# Side-chain choices in a minibinder against CsiV

The target is the peptidoglycan-binding protein CsiV from *Neptunomonas*.

Target sequence: MKKLIILCTALLALSGYSQAATYYGIEVLIFSRDNASTRSEFWPTPDSPPASGISLSGSGGYKERGPGSFFLNSTDQRIRNAAGMRVIYHKAWSQPVVQGRNSQPVAIRAGYMMDDGYHELEGAITVDRGRYLHFKPNLQLRRNIALGDGSTRMITALLDEPRRMKSREAHYIDHPLFGILVYATPLN

Starting binder: MTYDEYIKKILKKARKAKTEEELAKLFKEYLEFKLDNPDAEDSSAEAVEDQNAFARLLFGIRNDPDQ

This is the structural model for those sequences.
Amino acid sequence: MKKLIILCTALLALSGYSQAATYYGIEVLIFSRDNASTRSEFWPTPDSPPASGISLSGSGGYKERGPGSFFLNSTDQRIRNAAGMRVIYHKAWSQPVVQGRNSQPVAIRAGYMMDDGYHELEGAITVDRGRYLHFKPNLQLRRNIALGDGSTRMITALLDEPRRMKSREAHYIDHPLFGILVYATPLN
Amino acid sequence: MTYDEYIKKILKKARKAKTEEELAKLFKEYLEFKLDNPDAEDSSAEAVEDQNAFARLLFGIRNDPDQ
Repeated sequence: MKKLIILCTALLALSGYSQAATYYGIEVLIFSRDNASTRSEFWPTPDSPPASGISLSGSGGYKERGPGSFFLNSTDQRIRNAAGMRVIYHKAWSQPVVQGRNSQPVAIRAGYMMDDGYHELEGAITVDRGRYLHFKPNLQLRRNIALGDGSTRMITALLDEPRRMKSREAHYIDHPLFGILVYATPLN
Repeated sequence: MTYDEYIKKILKKARKAKTEEELAKLFKEYLEFKLDNPDAEDSSAEAVEDQNAFARLLFGIRNDPDQ
């Protein structure tokens, strides 16, 4: 009796330290609205450089999935064919998610190299789970806007608002200059 | 008009649209509304779901068929 209670207590303690991850497939499609009106007074310069993140190399269970896995493939083509829009990022990956623990941010670097040494789209995306999945972008979009005198000015738009999401349905995060479509599914 | 009222109205129009041209016109109207109303994004959970439904129609997104 005492030996069994001690063993059960030890097993419970070990379980508390080694909670199993649920693996999720995450698909992110980001597009620019190239013909959107730009009003420089609405785009304050961010105080911080773009967020950092890890690459999709396979380390820590963060592995890129090929385009054959895309749920949003037809949507990608529709956007590429639409006037005034341009797909700047479309990737999918698998990652572990442990409820109640922070996931690693995934680095996002896409589009043109800009004059300040960052990419057009730069930052990171984190996908966590509490009771629900949360999509946590921290993205900066840089855009050169033409001024009436033939010169240009670079503006930087920031998107860092978390969104609660449901798996197995696409969610749309809207911004005046760009949009994000995200799709998440548990992997069997 | 509030964002919640606007998104519900445009979603209703999108559900009635029969062509991709009609949907593209609605998307253009939506973009113009967003540019004219930069503070309009603070919205209820219902408005967020209506925005997602509008985007799914606009971009031809179907929910996972295994659901």

All structures and effects on binding described here are computed predictions, not measurements.

## Trial 1. Q51E/D64H

Binder Gln51, in helix 3, rests on target Tyr172 and hydrogen-bonds to its backbone, while loop residue Asp64 grazes target Arg168 and Tyr183. Q51E/D64H scores below the starting design. No reliable complex is predicted, but Glu51 may be repelled by nearby target Asp174.

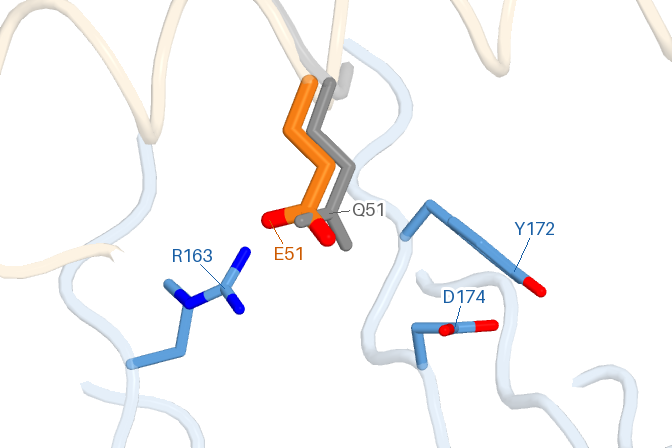
Q51E near target Arg163, Tyr172 and Asp174, with the old side chain gray, the new one orange and target residues blue. Only one of the repeated predictions is pictured each time, with dashes for its possible hydrogen bonds; the description keeps to bonds found in a majority of the models.

## Trial 2. D36V/N63M

Asp36, in binder helix 2, forms a salt bridge with target Arg39, and binder Asn63 lightly touches target Phe71 and Arg168 through Ala170. The pair underperforms in silico. Neither replacement holds a steady contact, suggesting that a charge pair is traded for unused hydrophobic surface.

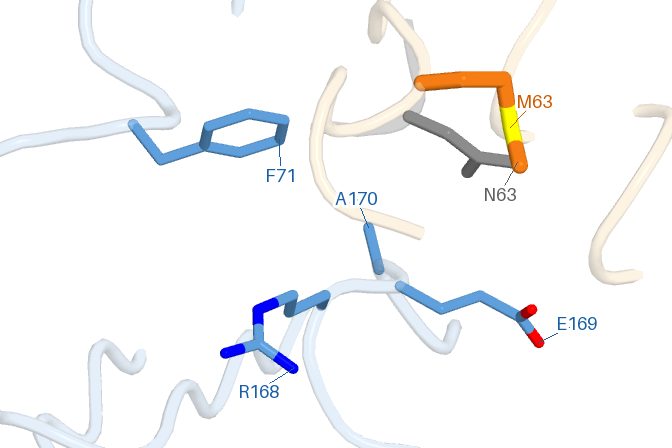
N63M with target Phe71, Arg168, Glu169 and Ala170.

## Trial 3. F59M/D64A

Binder Phe59 sits among target Phe31, Thr75, Ile79, Tyr172 and Leu181, whereas binder Asp64 is peripheral. This variant scores far below the running best and cannot be placed with confidence. Flexible methionine probably fills this largely hydrophobic pocket less well than an aromatic ring.

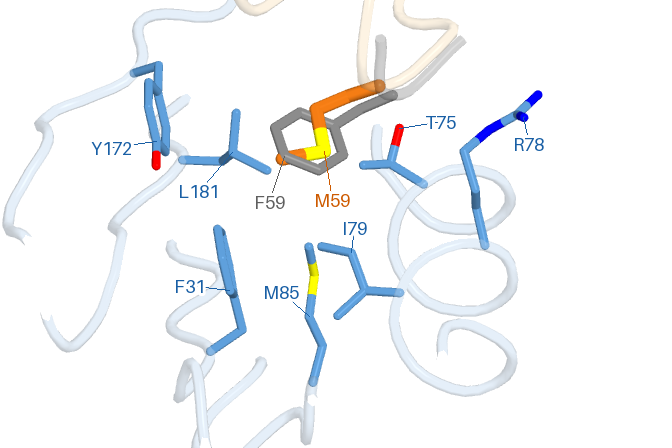
F59M among target Phe31, Thr75, Ile79, Tyr172 and Leu181.

## Trial 4. F27L/F59R

Binder Phe27, which lies against target Met85, changes along with the pocket residue Phe59. The result underperforms heavily in silico. Its binding geometry is uncertain, but burying arginine's charge would likely be costly, and Leu27 offers less packing surface.

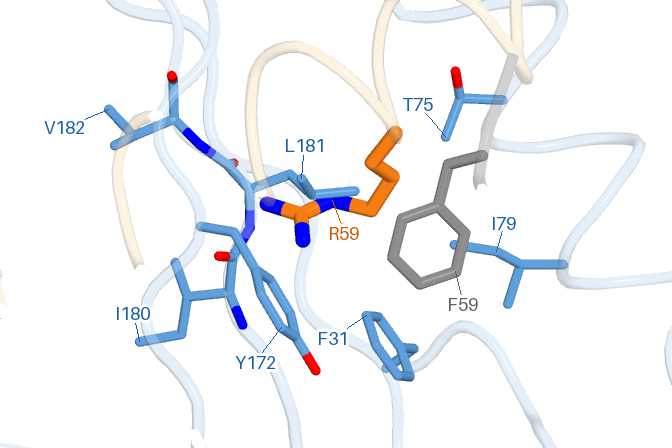
F59R overlaid on the earlier design's pose, near target Phe31, Ile79, Tyr172 and Leu181.

## Trial 5. A55L/D64N

Ala55, in binder helix 3, packs against target Tyr172, and binder Asp64 lies at the rim. A55L/D64N scores far below the running best. No dependable pose emerges; leucine may be too large to let the helix lie against the target strand.

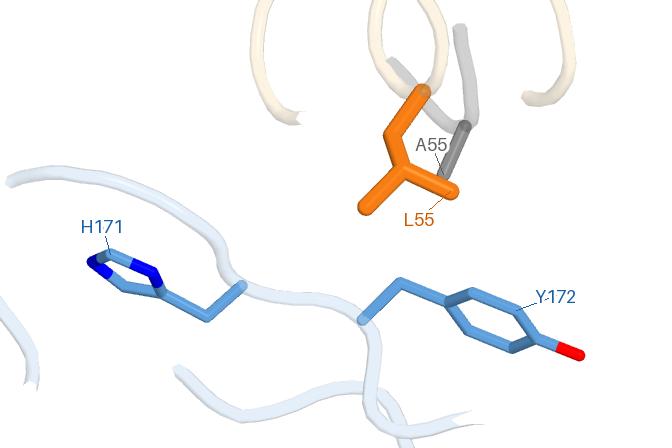
A55L beside target His171 and Tyr172.

## Trial 6. A55I/G60S

Binder Ala55 leans on target Tyr172, while binder Gly60 skims target Ser74, Thr75 and Arg78. The variant underperforms by a wide margin in silico, with its placement unresolved. Crowding would explain both substitutions at 55, although losing glycine could also strain the turn after helix 3.

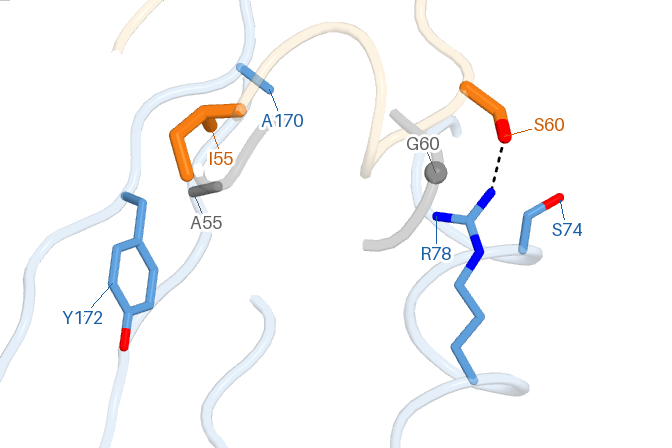
A55I/G60S with target Ser74, Arg78, Ala170 and Tyr172.

## Trial 7. I61L/D64Q

Binder Ile61 nestles against target Phe71, Leu72, Thr75, Ala170 and Leu181; Asp64 follows in the same binder loop. The double mutation scores below the running best, still the starting design. The new contacts are uncertain, but this patch may prefer isoleucine's branching, and Gln64 could also contribute.

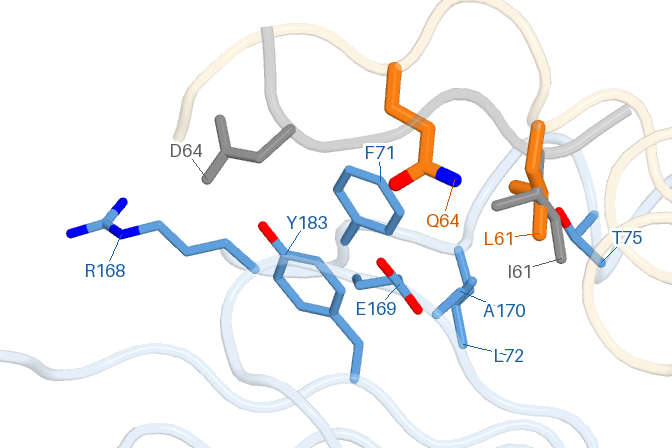
I61L/D64Q near target Phe71, Leu72, Thr75 and Arg168.

## Trial 8. D42P/L58V

Binder loop residue Asp42 has no stable target contact, and the backbone of binder Leu58 hydrogen-bonds to target Arg78. D42P/L58V greatly outperforms the start in silico and becomes the running best.

Pro42 makes no steady contact either, and Val58 only brushes Arg78. Elsewhere, binder Lys34 gains packing against target Asp174 and Pro176, while binder Gln51 loses its hydrogen bond to the Tyr172 backbone. The mutated residues' contacts do not explain the gain. Proline may stiffen the loop, or the smaller valine may let helix 3 settle differently.

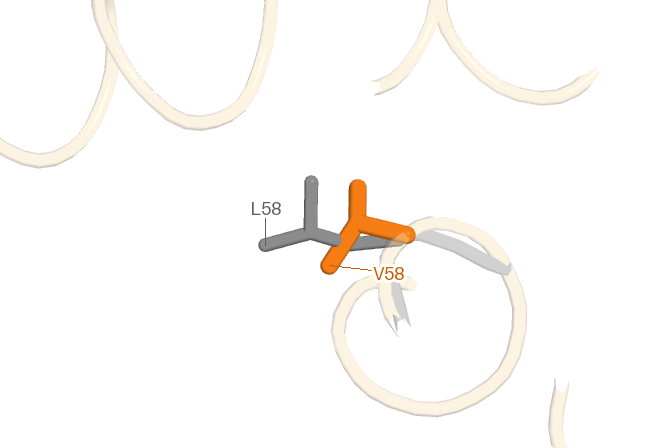
L58V, with no target residue close enough to draw.

## Trial 9. Q51K/N52Y

Binder Gln51 now hydrogen-bonds to target Arg163, and binder Asn52 to target His171 and the Tyr172 backbone. Q51K/N52Y scores far below the running best. Lys51 packs against Tyr172 and Tyr52 against His171, but those hydrogen bonds vanish. Packing alone seems a poor substitute for polar pairing along this strand.

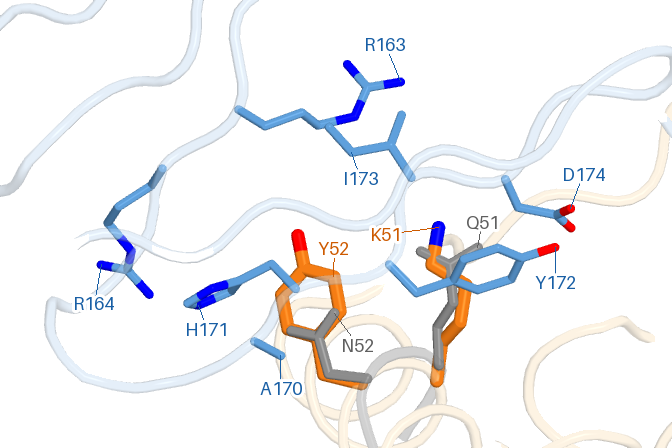
Q51K/N52Y facing target Arg163, His171 and Tyr172.

## Trial 10. L31W/Q51F

Binder Leu31 touches target Arg33, and binder Gln51 engages target Arg163 and Tyr172. The aromatic replacements underperform in silico. Trp31 spreads across target residues including Phe31, Met85 and Pro176, and Phe51 meets target Tyr172 and Asp174. However, the hydrogen bonds to target Arg163 and His171 disappear, so the added bulk may disturb a more valuable polar fit.

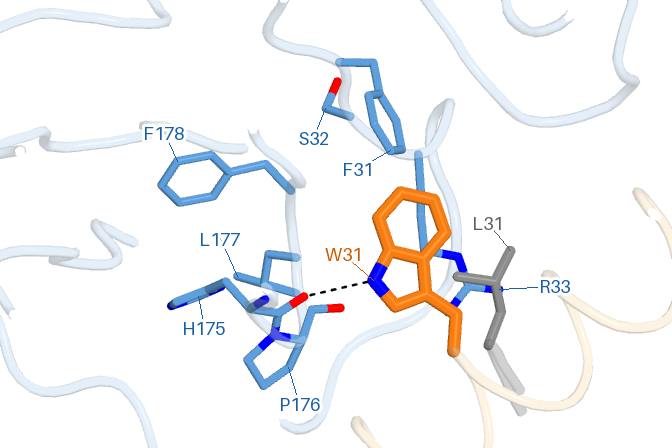
L31W with target Phe31, Arg33, Pro176 and Phe178.

## Trial 11. L31E/P38Y

Binder Leu31 rests on target Arg33, and binder loop residue Pro38 on target Phe42. L31E/P38Y scores above the running best, and both mutations carry forward. Glu31 adds a salt bridge to Arg33, while Tyr38 reaches target Trp43 as well as Phe42. Either charge pairing or broader aromatic packing could account for the gain.

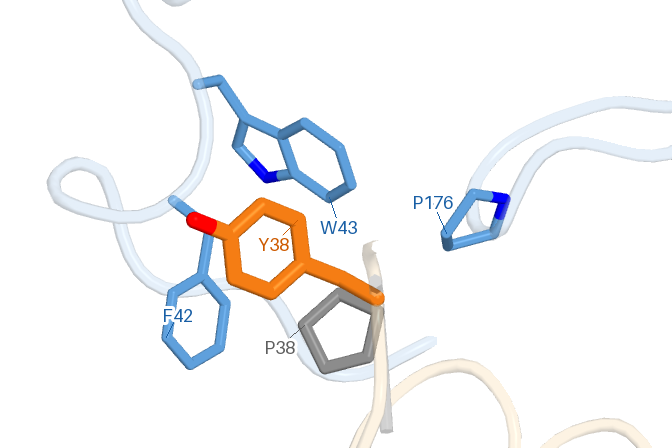
P38Y beside target Phe42, Trp43 and Pro176.

## Trial 12. Y38P/E41K

Binder Tyr38 contacts target Phe42 and Trp43, while binder Glu41 sits near the like-charged target Glu161. The variant scores about level with the running best and is not kept. Pro38 retains only Trp43, and Lys41 scarcely reaches Glu161. Relief of repulsion may offset lost packing.

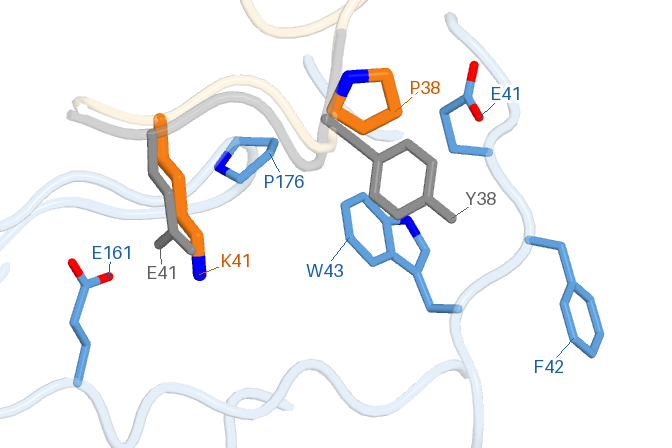
Y38P/E41K near target Phe42, Trp43 and Glu161.

## Trial 13. G60I/Q67R

Binder Gly60 grazes target Thr75 and Arg78, and the binder's terminal Gln67 lies against target Arg168. In silico, the pair underperforms severely and yields no trustworthy pose. Position 60 may need glycine's small size or backbone freedom, consistent with trial 6, and Arg67 may repel Arg168.

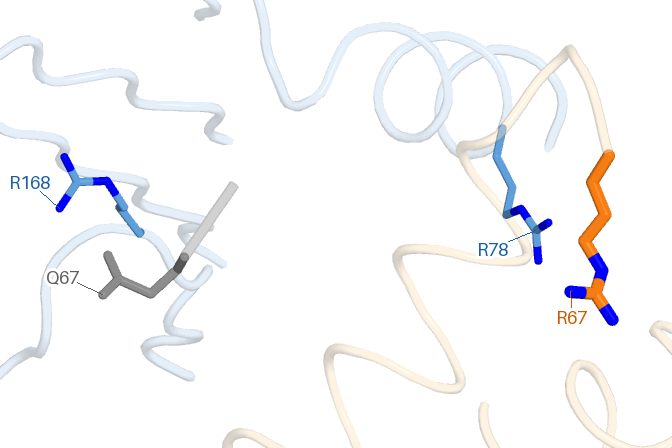
Q67R overlaid on the earlier design's pose, with target Arg78 and Arg168.

## Trial 14. L35K/V58L

Binder Leu35 packs against target Ala36 and Ser37, and the backbone of binder Val58 now hydrogen-bonds to target Arg78. L35K/V58L scores far below the running best. Leu58 keeps that bond, but Lys35 only brushes Ser37, and binder Gln51 loses its hydrogen bond to target Arg163. Lost packing may matter, as may a preference for valine at 58, which would also fit trial 8.

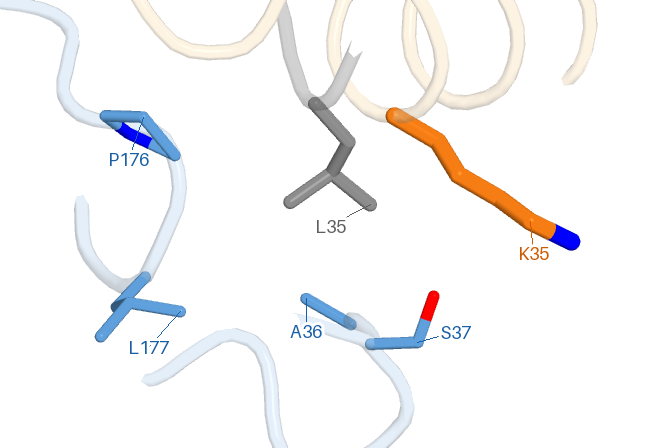
L35K near target Ala36, Ser37 and Pro176.

## Trial 15. E31Q/Q51E

Binder Glu31 pairs with target Arg33, and binder Gln51 hydrogen-bonds to target Arg163. Exchanging acid and amide underperforms in silico. Gln31 keeps its packing but loses the salt bridge, while Glu51 gains one with Arg163. As in trial 1, an acid may sit poorly near target Asp174, though neither trial isolates it.

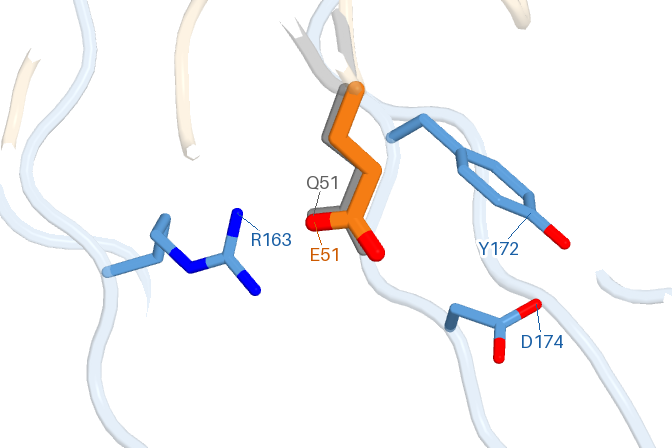
Q51E with target Arg163, Tyr172 and Asp174.

## Trial 16. E31L/E41K

Binder Glu31 bridges to target Arg33, while binder Glu41 remains close to target Glu161. E31L/E41K outperforms the running best in silico and replaces it.

Leu31 packs against Arg33 and hydrogen-bonds to it through the binder backbone, and binder Glu32 and Asp36 gain salt bridges with target Arg39. Lys41 hardly touches Glu161, so any benefit there probably comes from removing repulsion. The success of leucine also suggests that trial 11 owes more to Tyr38 than to Glu31.

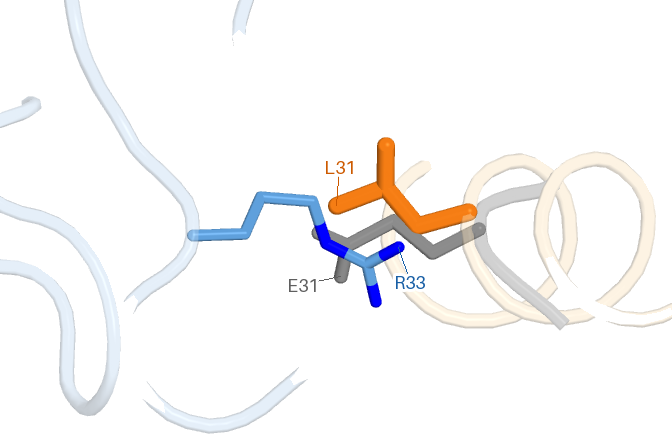
E31L beside target Arg33.

## Trial 17. K34S/D36W

Binder Lys34 and Asp36 form salt bridges with target Asp174 and Arg39, respectively. Their replacement scores below the running best. Ser34 makes only glancing contacts, Trp36 lies against Arg39, and binder Glu32 also loses its bridge. Helix 2 appears to depend on complementary charges, in line with trial 2.

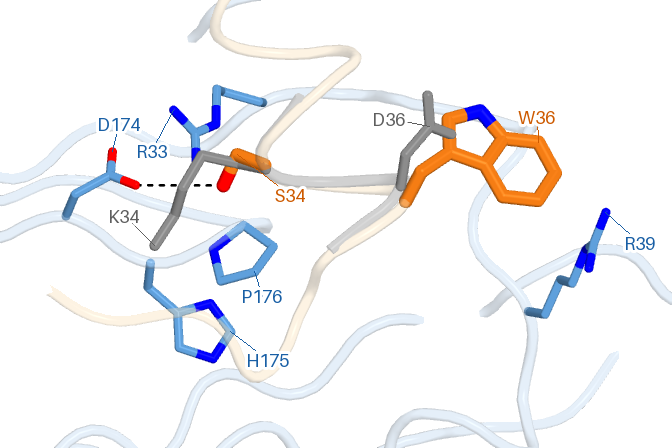
K34S/D36W with target Arg33, Arg39, Asp174 and Pro176.

## Trial 18. Y38H/P42V

Binder Tyr38 packs against target Trp43, and binder Pro42 skims target Glu161 and Arg163. Y38H/P42V underperforms in silico. His38 touches target Phe42 and Trp43, and Val42 grazes Arg163, but the salt bridges to target Arg39 are lost. A smaller ring or a looser loop may shift the adjoining helix.

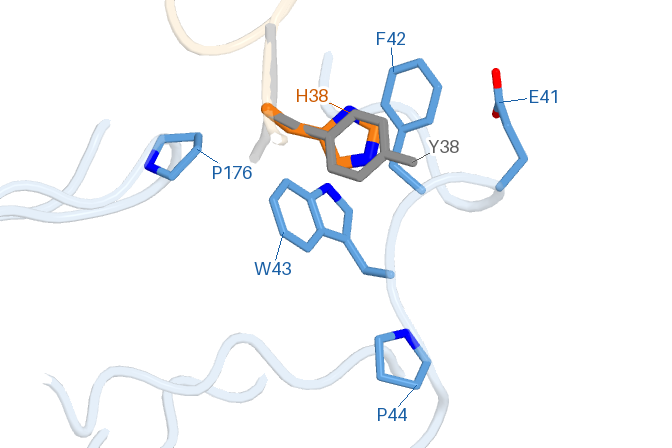
Y38H near target Phe42, Trp43 and Pro176.

## The overall best design

The trial 16 design ranks highest. It differs from the start by P38Y/E41K/D42P/L58V and scores far above it, with a confidently predicted interface.

Final binder: MTYDEYIKKILKKARKAKTEEELAKLFKEYLEFKLDNYDAKPSSAEAVEDQNAFARLVFGIRNDPDQ

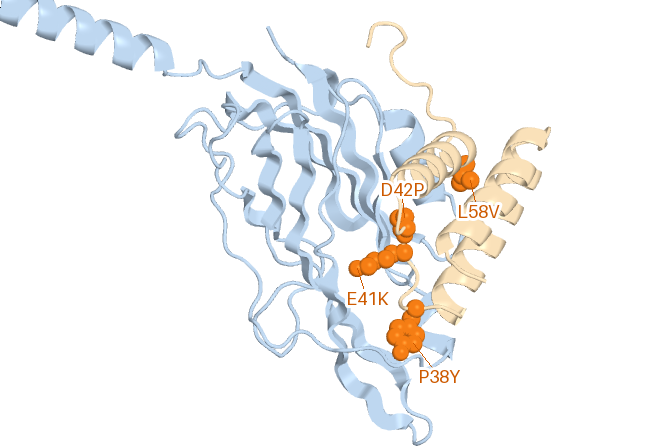
The final complex, with the target pale blue, the binder pale orange and side chains that differ from the start as orange spheres.

## What CsiV wants from a binder

Because the mutations come in pairs, preferences at single positions are inferences. Along binder helix 3 and the following loop, the predictions favor aromatic Phe59 and branched Ile61 against the hydrophobic surface around target Leu181, with small Ala55, compact Val58 and flexible Gly60. They also favor neutral amides at binder positions 51 and 52, for hydrogen bonds to target Arg163 and the strand from His171 to Asp174.

On binder helix 2, the predictions favor leucines at 31 and 35, a positive charge at 34 facing target Asp174, and acids at 32 and 36 facing target Arg39. The next loop fares best with Tyr38 against target Trp43, lysine instead of an acid at 41, and proline at 42. The predictions disfavor bulk at binder positions 55 and 60, charge in the Phe59 pocket, and large rings that add contact at the expense of hydrogen bonds or salt bridges.